# Reading a Two-Helix Binder Against a Transposase-Like Domain

## The starting design and how it sits

Our target is the hAT-like transposase RNase-H fold domain-containing protein from Maleae, perhaps one domain of a longer chain.

Target sequence: MKNLRLSVFRHGFNSSECRKTAENALSRIRMLKQEKALKAETSTDIARDWDELLIRVKTTEHLLDLYVLFESFCKSVLDNLSIMEEQKKFPAEVKEAITSLIFAAPTCTKDVPELMTLRKIFEKKYGEKFVSEETNLQSPDCAVNLAMVMKLRYYYEEAAKIENRKLKANV

The binder is a 64-residue miniprotein.

Starting design: DDDDDDDDDDDDEKEAAKKFYKQLIQHTDNKQRKMEKSGDDDDEKAEEIEEIKRVAKRMYEILQ

Everything here, structures and verdicts alike, is a model's prediction; nothing has been measured in a laboratory.

How does the starting design sit? An acidic tail leads into two helices, and both touch the target. Helix 1 brings the binder's E13 and A17 to the target's L38, and F20 and Y21 to A40 and A37. Helix 2 does more. Its I52 is buried among the target's W50, L53, L54 and V57, R54 and R58 pair with the acids E61 and D65, and M59, I62 and L63 cover the stretch from K33 to L38.

Each new design changes the leading one, which we call the reference. Substitutions arrive in groups, so a verdict belongs to the group.

## From A37 to the W50 patch

Would you say Y21→F, I49→A and R58→K together are a gain or a loss for binding?

Result: Seemingly a loss, and a large one by prediction; the reference stays.

On helix 1, Y21 hydrogen-bonds to the backbone of the target's A37. F21 has no hydroxyl, and that bond disappears, a likely part of the cost. On helix 2, A49 still touches W50, and K58 still pairs with D65 and adds E61. Elsewhere, E51 loses its salt bridge with K58.

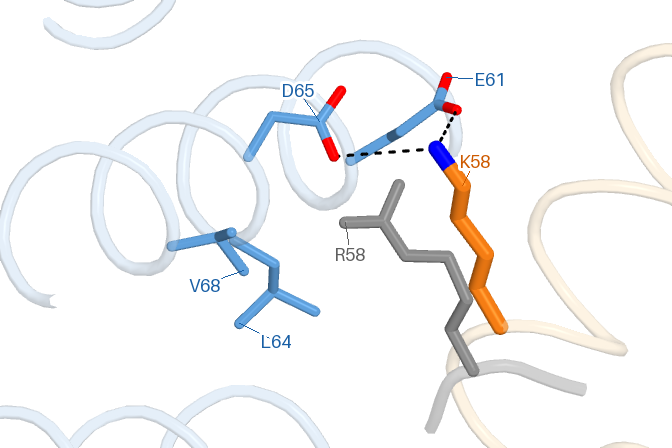
Close-up of R58→K near the target's E61, L64, D65 and V68, with the old side chain gray, the new one orange and the target's residues blue. Only one of the repeated predictions is pictured each time, with dashes for its possible hydrogen bonds; only those that persist from model to model count as bonds in the text.

Is there any binding penalty from E48→I, E51→Y and R58→Y, all on helix 2?

Result: Yes, a heavy predicted penalty, so the reference is unchanged.

E48 had a hydrogen bond to the target's W50; I48 keeps only the contact with L54. Y51 touches L54 and K58 and hydrogen-bonds to E61, but Y58 gives up the salt bridge with D65. The likely trouble is that three charged side chains leave a site that has charges to pair with.

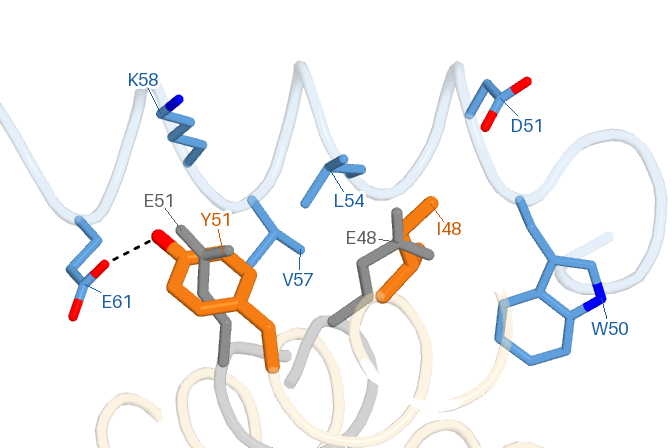
Close-up of E51→Y and E48→I near the target's W50, D51, L54, V57, K58 and E61.

Before K45→I, E51→D and I62→H go on the order sheet: do they hurt binding to the target?

Result: Yes, binding is predicted to suffer badly, and the reference holds.

In the reference, K45 lies on W50, E51 pairs with K58, and I62 packs against K33, Q34 and A37. The model cannot place this variant reliably, so there are no new contacts to compare. One plausible factor is H62, more polar than the isoleucine it replaces beside A37.

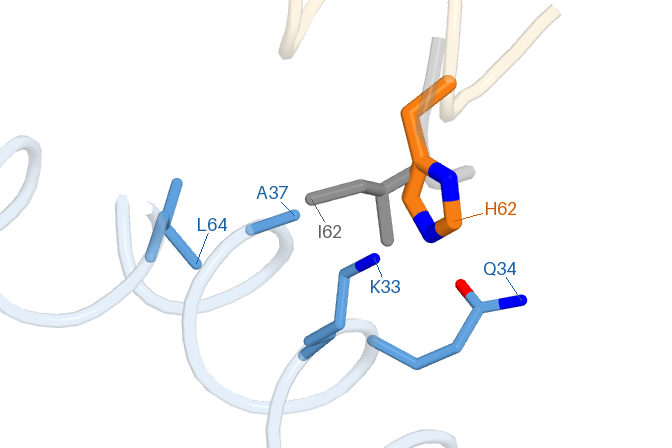
Close-up of I62→H near the target's K33, Q34, A37 and L64.

Do Y21→V, L24→I and I52→L undermine what the reference already does well?

Result: Yes, they plainly undermine it, according to the model; we keep the reference.

V21 makes no steady contact, where Y21 had both packing and a hydrogen bond at A37. I24 reaches V57, and L52 keeps W50, L54 and V57 but drops L53. The whole binder shifts, and R54 loses its salt bridge with the target's E61. Valine is probably too small, and lacks the hydroxyl, to do tyrosine's job.

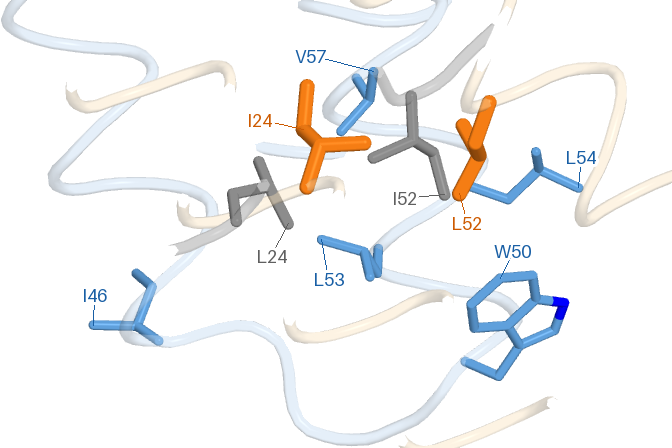
Close-up of I52→L and L24→I near the target's I46, W50, L53, L54 and V57.

## The middle of helix 2

Do E48→L, E51→K and I52→F reduce the binder's affinity?

Result: Yes, affinity is predicted to decrease clearly, and the reference remains in place.

F52 touches the same four target residues as I52 did. K51 swaps partners, from the target's K58 to E61. L48 keeps L54 but loses the hydrogen bond to W50, as a side chain with no polar group must; that may be part of the cost. The other contacts look sound, so the explanation is incomplete.

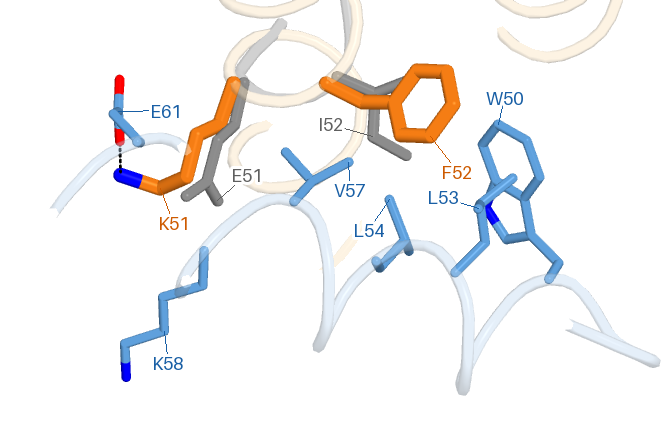
Close-up of I52→F and E51→K near the target's W50, L53, L54, V57, K58 and E61.

What of E51→Q, I52→K and V55→L: a gain or a loss?

Result: Seemingly a loss, a plain one in the model's view, and the reference carries on.

L55 holds all of V55's contacts, with V57, T60 and E61. Q51 has only faint contacts and no salt bridge. K52 keeps W50 and L53 but lets go of L54 and V57. A charged lysine is probably a poor fit for so greasy a pocket.

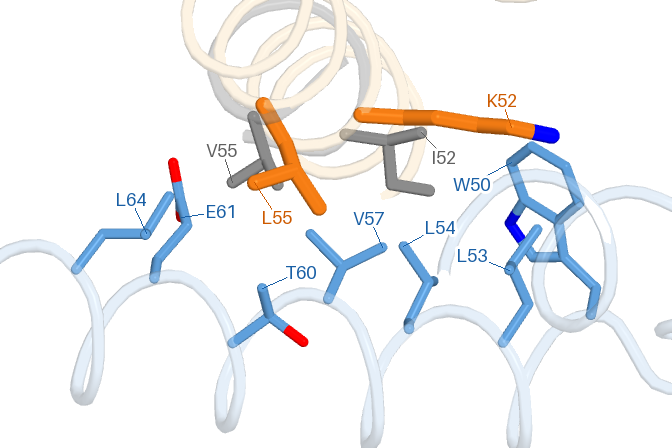
Close-up of I52→K and V55→L near the target's W50, L53, L54, V57, T60, E61 and L64.

Any binding penalty from E48→F, R54→Y and L63→I?

Result: Yes, a large one is predicted; the reference survives.

In the reference, E48 bonds to W50, R54 pairs with E61, and L63 rests on A37 and L38. This variant has no dependable modelled pose, so its contacts cannot tell us what failed. Losing R54's positive charge opposite E61 is one reasonable suspect.

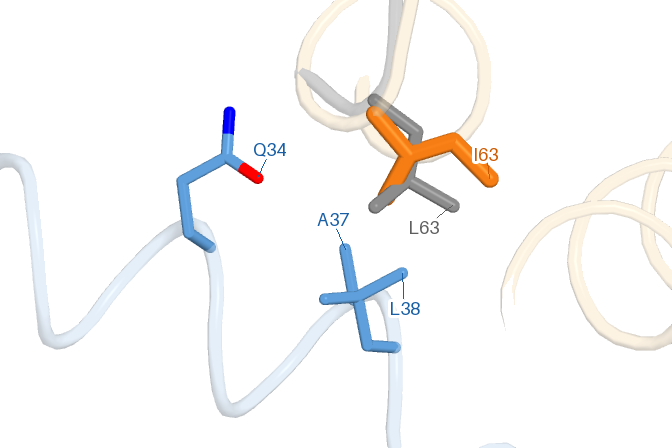
Close-up of L63→I near the target's Q34, A37 and L38.

Now F20→W, Y21→E and I52→Q: do they hurt binding?

Result: Yes, severely, if the prediction holds, and the reference is kept.

F20 and Y21 lie along A37 and A40 from helix 1, while I52 fills the W50 pocket from helix 2. Again the model gives no placement to trust. Q52 puts a polar group where the target offers mostly greasy surface, which may contribute.

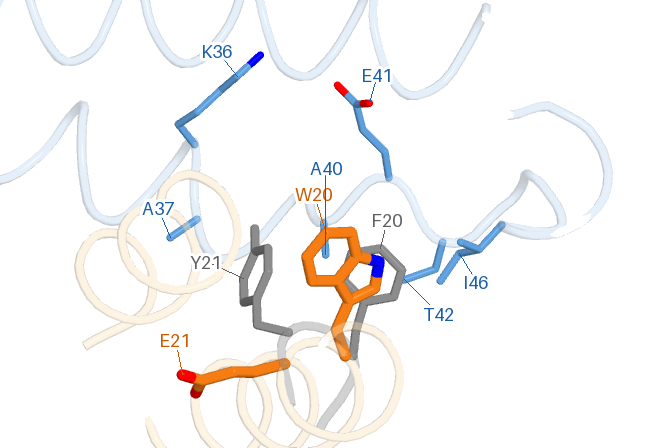
Close-up of F20→W and Y21→E, with the variant laid onto the earlier design's pose, near the target's K36, A37, A40, E41, T42 and I46.

Does a trio of aromatics, E48→F, E51→W and I52→W, undermine what the reference does well?

Result: Yes, it undermines it badly, the model predicts, so the reference stays put.

F48 gathers W50, L53, L54 and V57, and W51 touches V57, K58 and E61. Yet W52 retains only V57 of I52's four partners, and I62's backbone hydrogen bond to Q34 is lost. Perhaps so much bulk crowds the isoleucine's site. More contact at one position does not guarantee a better design.

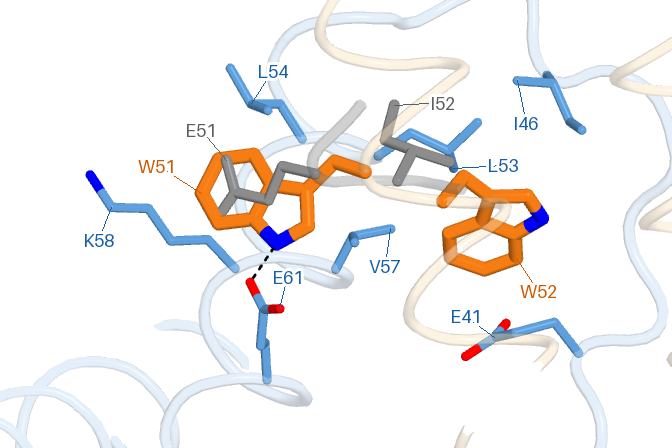
Close-up of E51→W and I52→W near the target's E41, I46, L53, L54, V57, K58 and E61.

## The K33 to L38 stretch and the acids beyond

Do E48→D, M59→Q and I62→V reduce affinity?

Result: Yes, affinity is expected to drop sharply, leaving the reference as it was.

M59 packs on K36, A37 and L64, next to I62's contacts with K33, Q34 and A37. With no firm pose for the variant, the contacts leave the result unexplained. Q59 is more polar than methionine, a likely handicap beside A37 and L64.

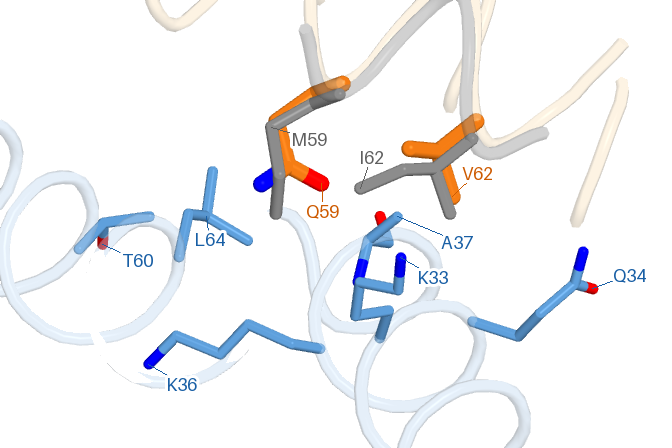
Close-up of M59→Q and I62→V, with the variant laid onto the earlier design's pose, near the target's K33, Q34, K36, A37, T60 and L64.

Are A17→W, R58→L and I62→T a gain or a loss?

Result: Seemingly a loss, and a large one by prediction; the reference is not replaced.

A17 is a small residue on helix 1, against the target's L38. R58 pairs with D65, and I62 covers A37. The variant's position is too uncertain to read contacts from. Leucine cannot replace R58's charge opposite D65, which may matter here.

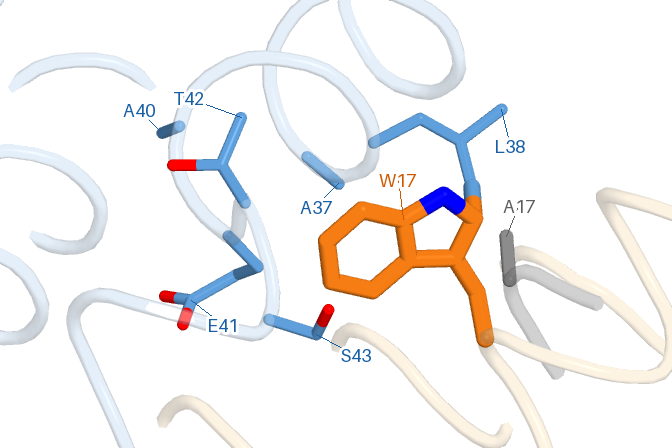
Close-up of A17→W near the target's A37, L38, A40, E41, T42 and S43.

Any penalty from R54→Q, V55→L and I62→L?

Result: Yes, a severe one is predicted, and the reference goes on.

L55 again matches V55's contacts. L62 keeps K33, A37 and the backbone hydrogen bond to Q34, losing only its packing on Q34. Q54, however, has no steady contact. Being neutral, it cannot form R54's salt bridge with E61, probably one source of the loss.

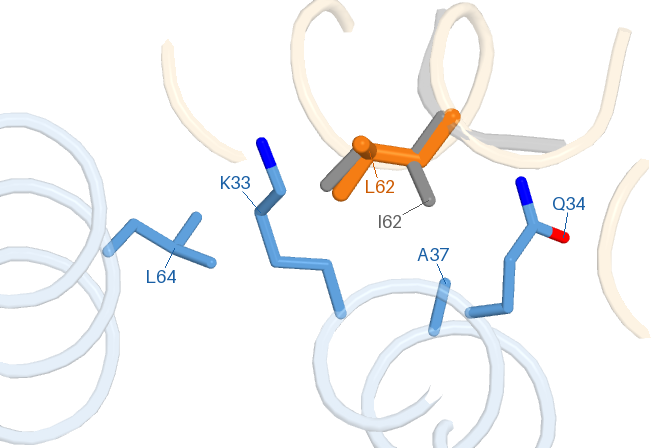
Close-up of I62→L near the target's K33, Q34, A37 and L64.

Do K14→R, R54→P and M59→V hurt binding?

Result: Yes, binding is predicted to suffer plainly; the reference is retained.

R14, on helix 1, gains a hydrogen bond to Q34 and packs on L38. On helix 2, P54 loses the salt bridge with E61, and V59 keeps A37 but not K36 or L64. Y21 also lets go of A37. Proline commonly disrupts a helix, so it may be disturbing more than its own position.

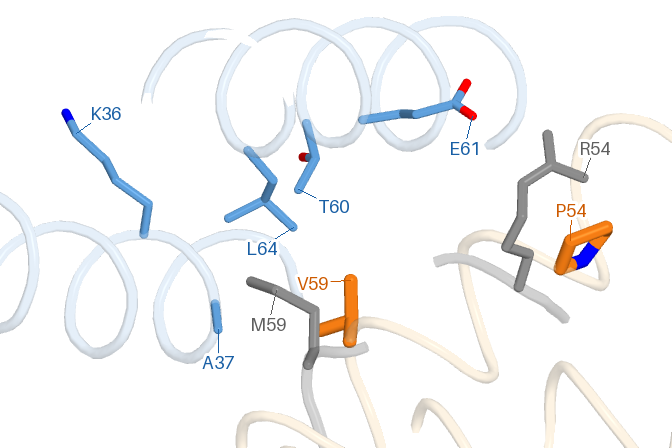
Close-up of M59→V and R54→P near the target's K36, A37, T60, E61 and L64.

Do Y21→M, R54→K and R58→M undermine the reference?

Result: Yes, they clearly weaken it in the model, and the reference endures.

M21 still packs on A37 and A40, and K54 still pairs with E61. What goes is Y21's hydrogen bond to the A37 backbone and R58's salt bridge with D65. Methionine, uncharged and without a hydroxyl, can supply neither, a likely reason for the drop.

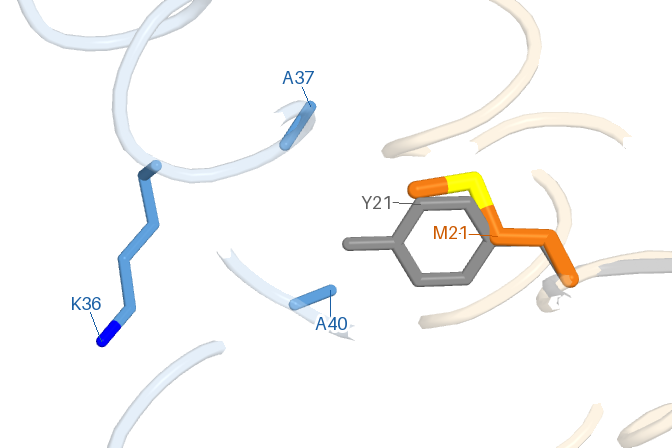
Close-up of Y21→M near the target's K36, A37 and A40.

## Around A37, L64 and K58

Do K45→R, M59→L and Y60→I reduce affinity?

Result: No, affinity is predicted to increase, a plain gain, and this design becomes the reference.

R45 keeps its place on W50. L59 packs on A37, T60 and L64, giving up K36 for T60. Position 60 has no steady target contact before or after. Leucine probably suits this greasy spot, though the trio's gain cannot be pinned on it alone.

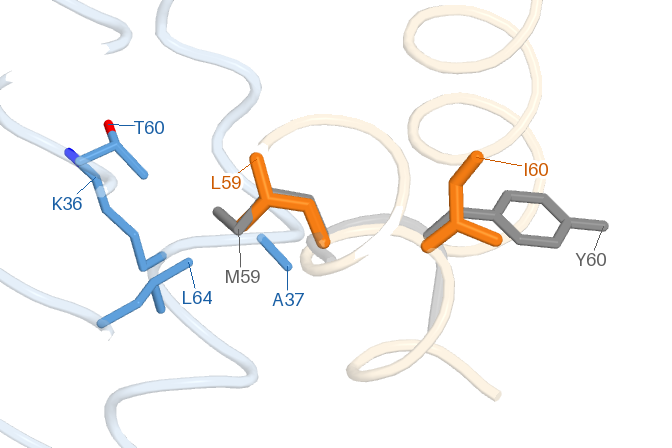
Close-up of M59→L and Y60→I near the target's K36, A37, T60 and L64.

Against this new reference, are D5→N, E13→R and E51→L a gain or a loss?

Result: Seemingly a gain, again a plain one by prediction, and the reference passes to this design.

N5, in the tail, touches nothing steadily, as before. R13 stays on L38. E51 had been sitting near the target's E61, like charge beside like; L51 instead packs on V57, K58 and E61. Removing that repulsion may help, but the three changes were not separated.

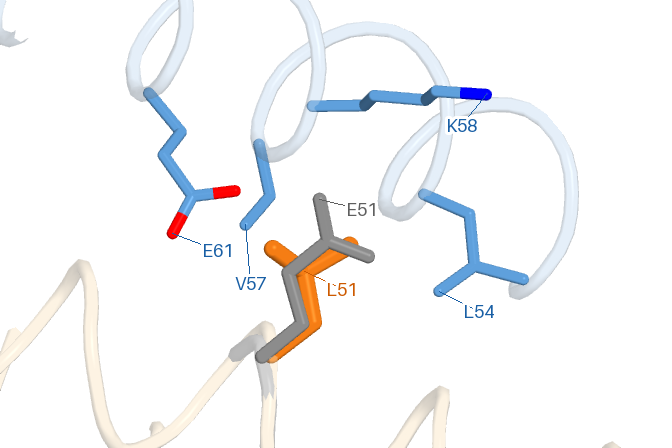
Close-up of E51→L near the target's L54, V57, K58 and E61.

## The finished design

The last design is the overall best, predicted to be far better than the start, with a confidently modelled interface.

Final design: DDDDNDDDDDDDRKEAAKKFYKQLIQHTDNKQRKMEKSGDDDDERAEEIELIKRVAKRLIEILQ

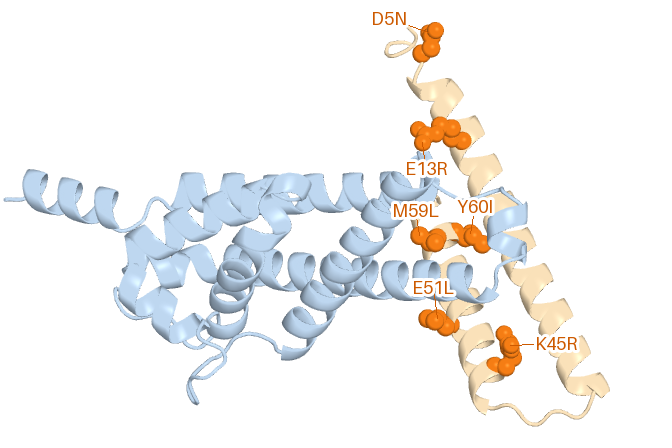
The whole final complex, with the target pale blue, the binder pale orange and the side chains that differ from the start as orange spheres.

## What this target wants from a binder

What do the predictions favor? First, a greasy residue at binder position 52, facing the target's W50, L53, L54 and V57. Isoleucine is the one to keep: leucine, phenylalanine, tryptophan, lysine and glutamine all came in losing groups.

Next, arginines at 54 and 58, opposite the acids E61 and D65. Lysine could form the same kinds of salt bridge, yet its groups lost too, so charge alone may not be enough. Keep tyrosine at 21 for its hydrogen bond to A37, and glutamate at 48 for its bond to W50.

Toward K33 and A37, the predictions favor isoleucine at 62 and leucine at 59; avoid polar residues at both. Position 51 accepts leucine in the best design, but tyrosine and tryptophan there belonged to losing groups, so a greasy side chain is no guarantee. At 45, arginine or lysine can lie on W50.

Hold all this with some doubt: no substitution was tested alone, and several losing designs had no reliable pose to explain them.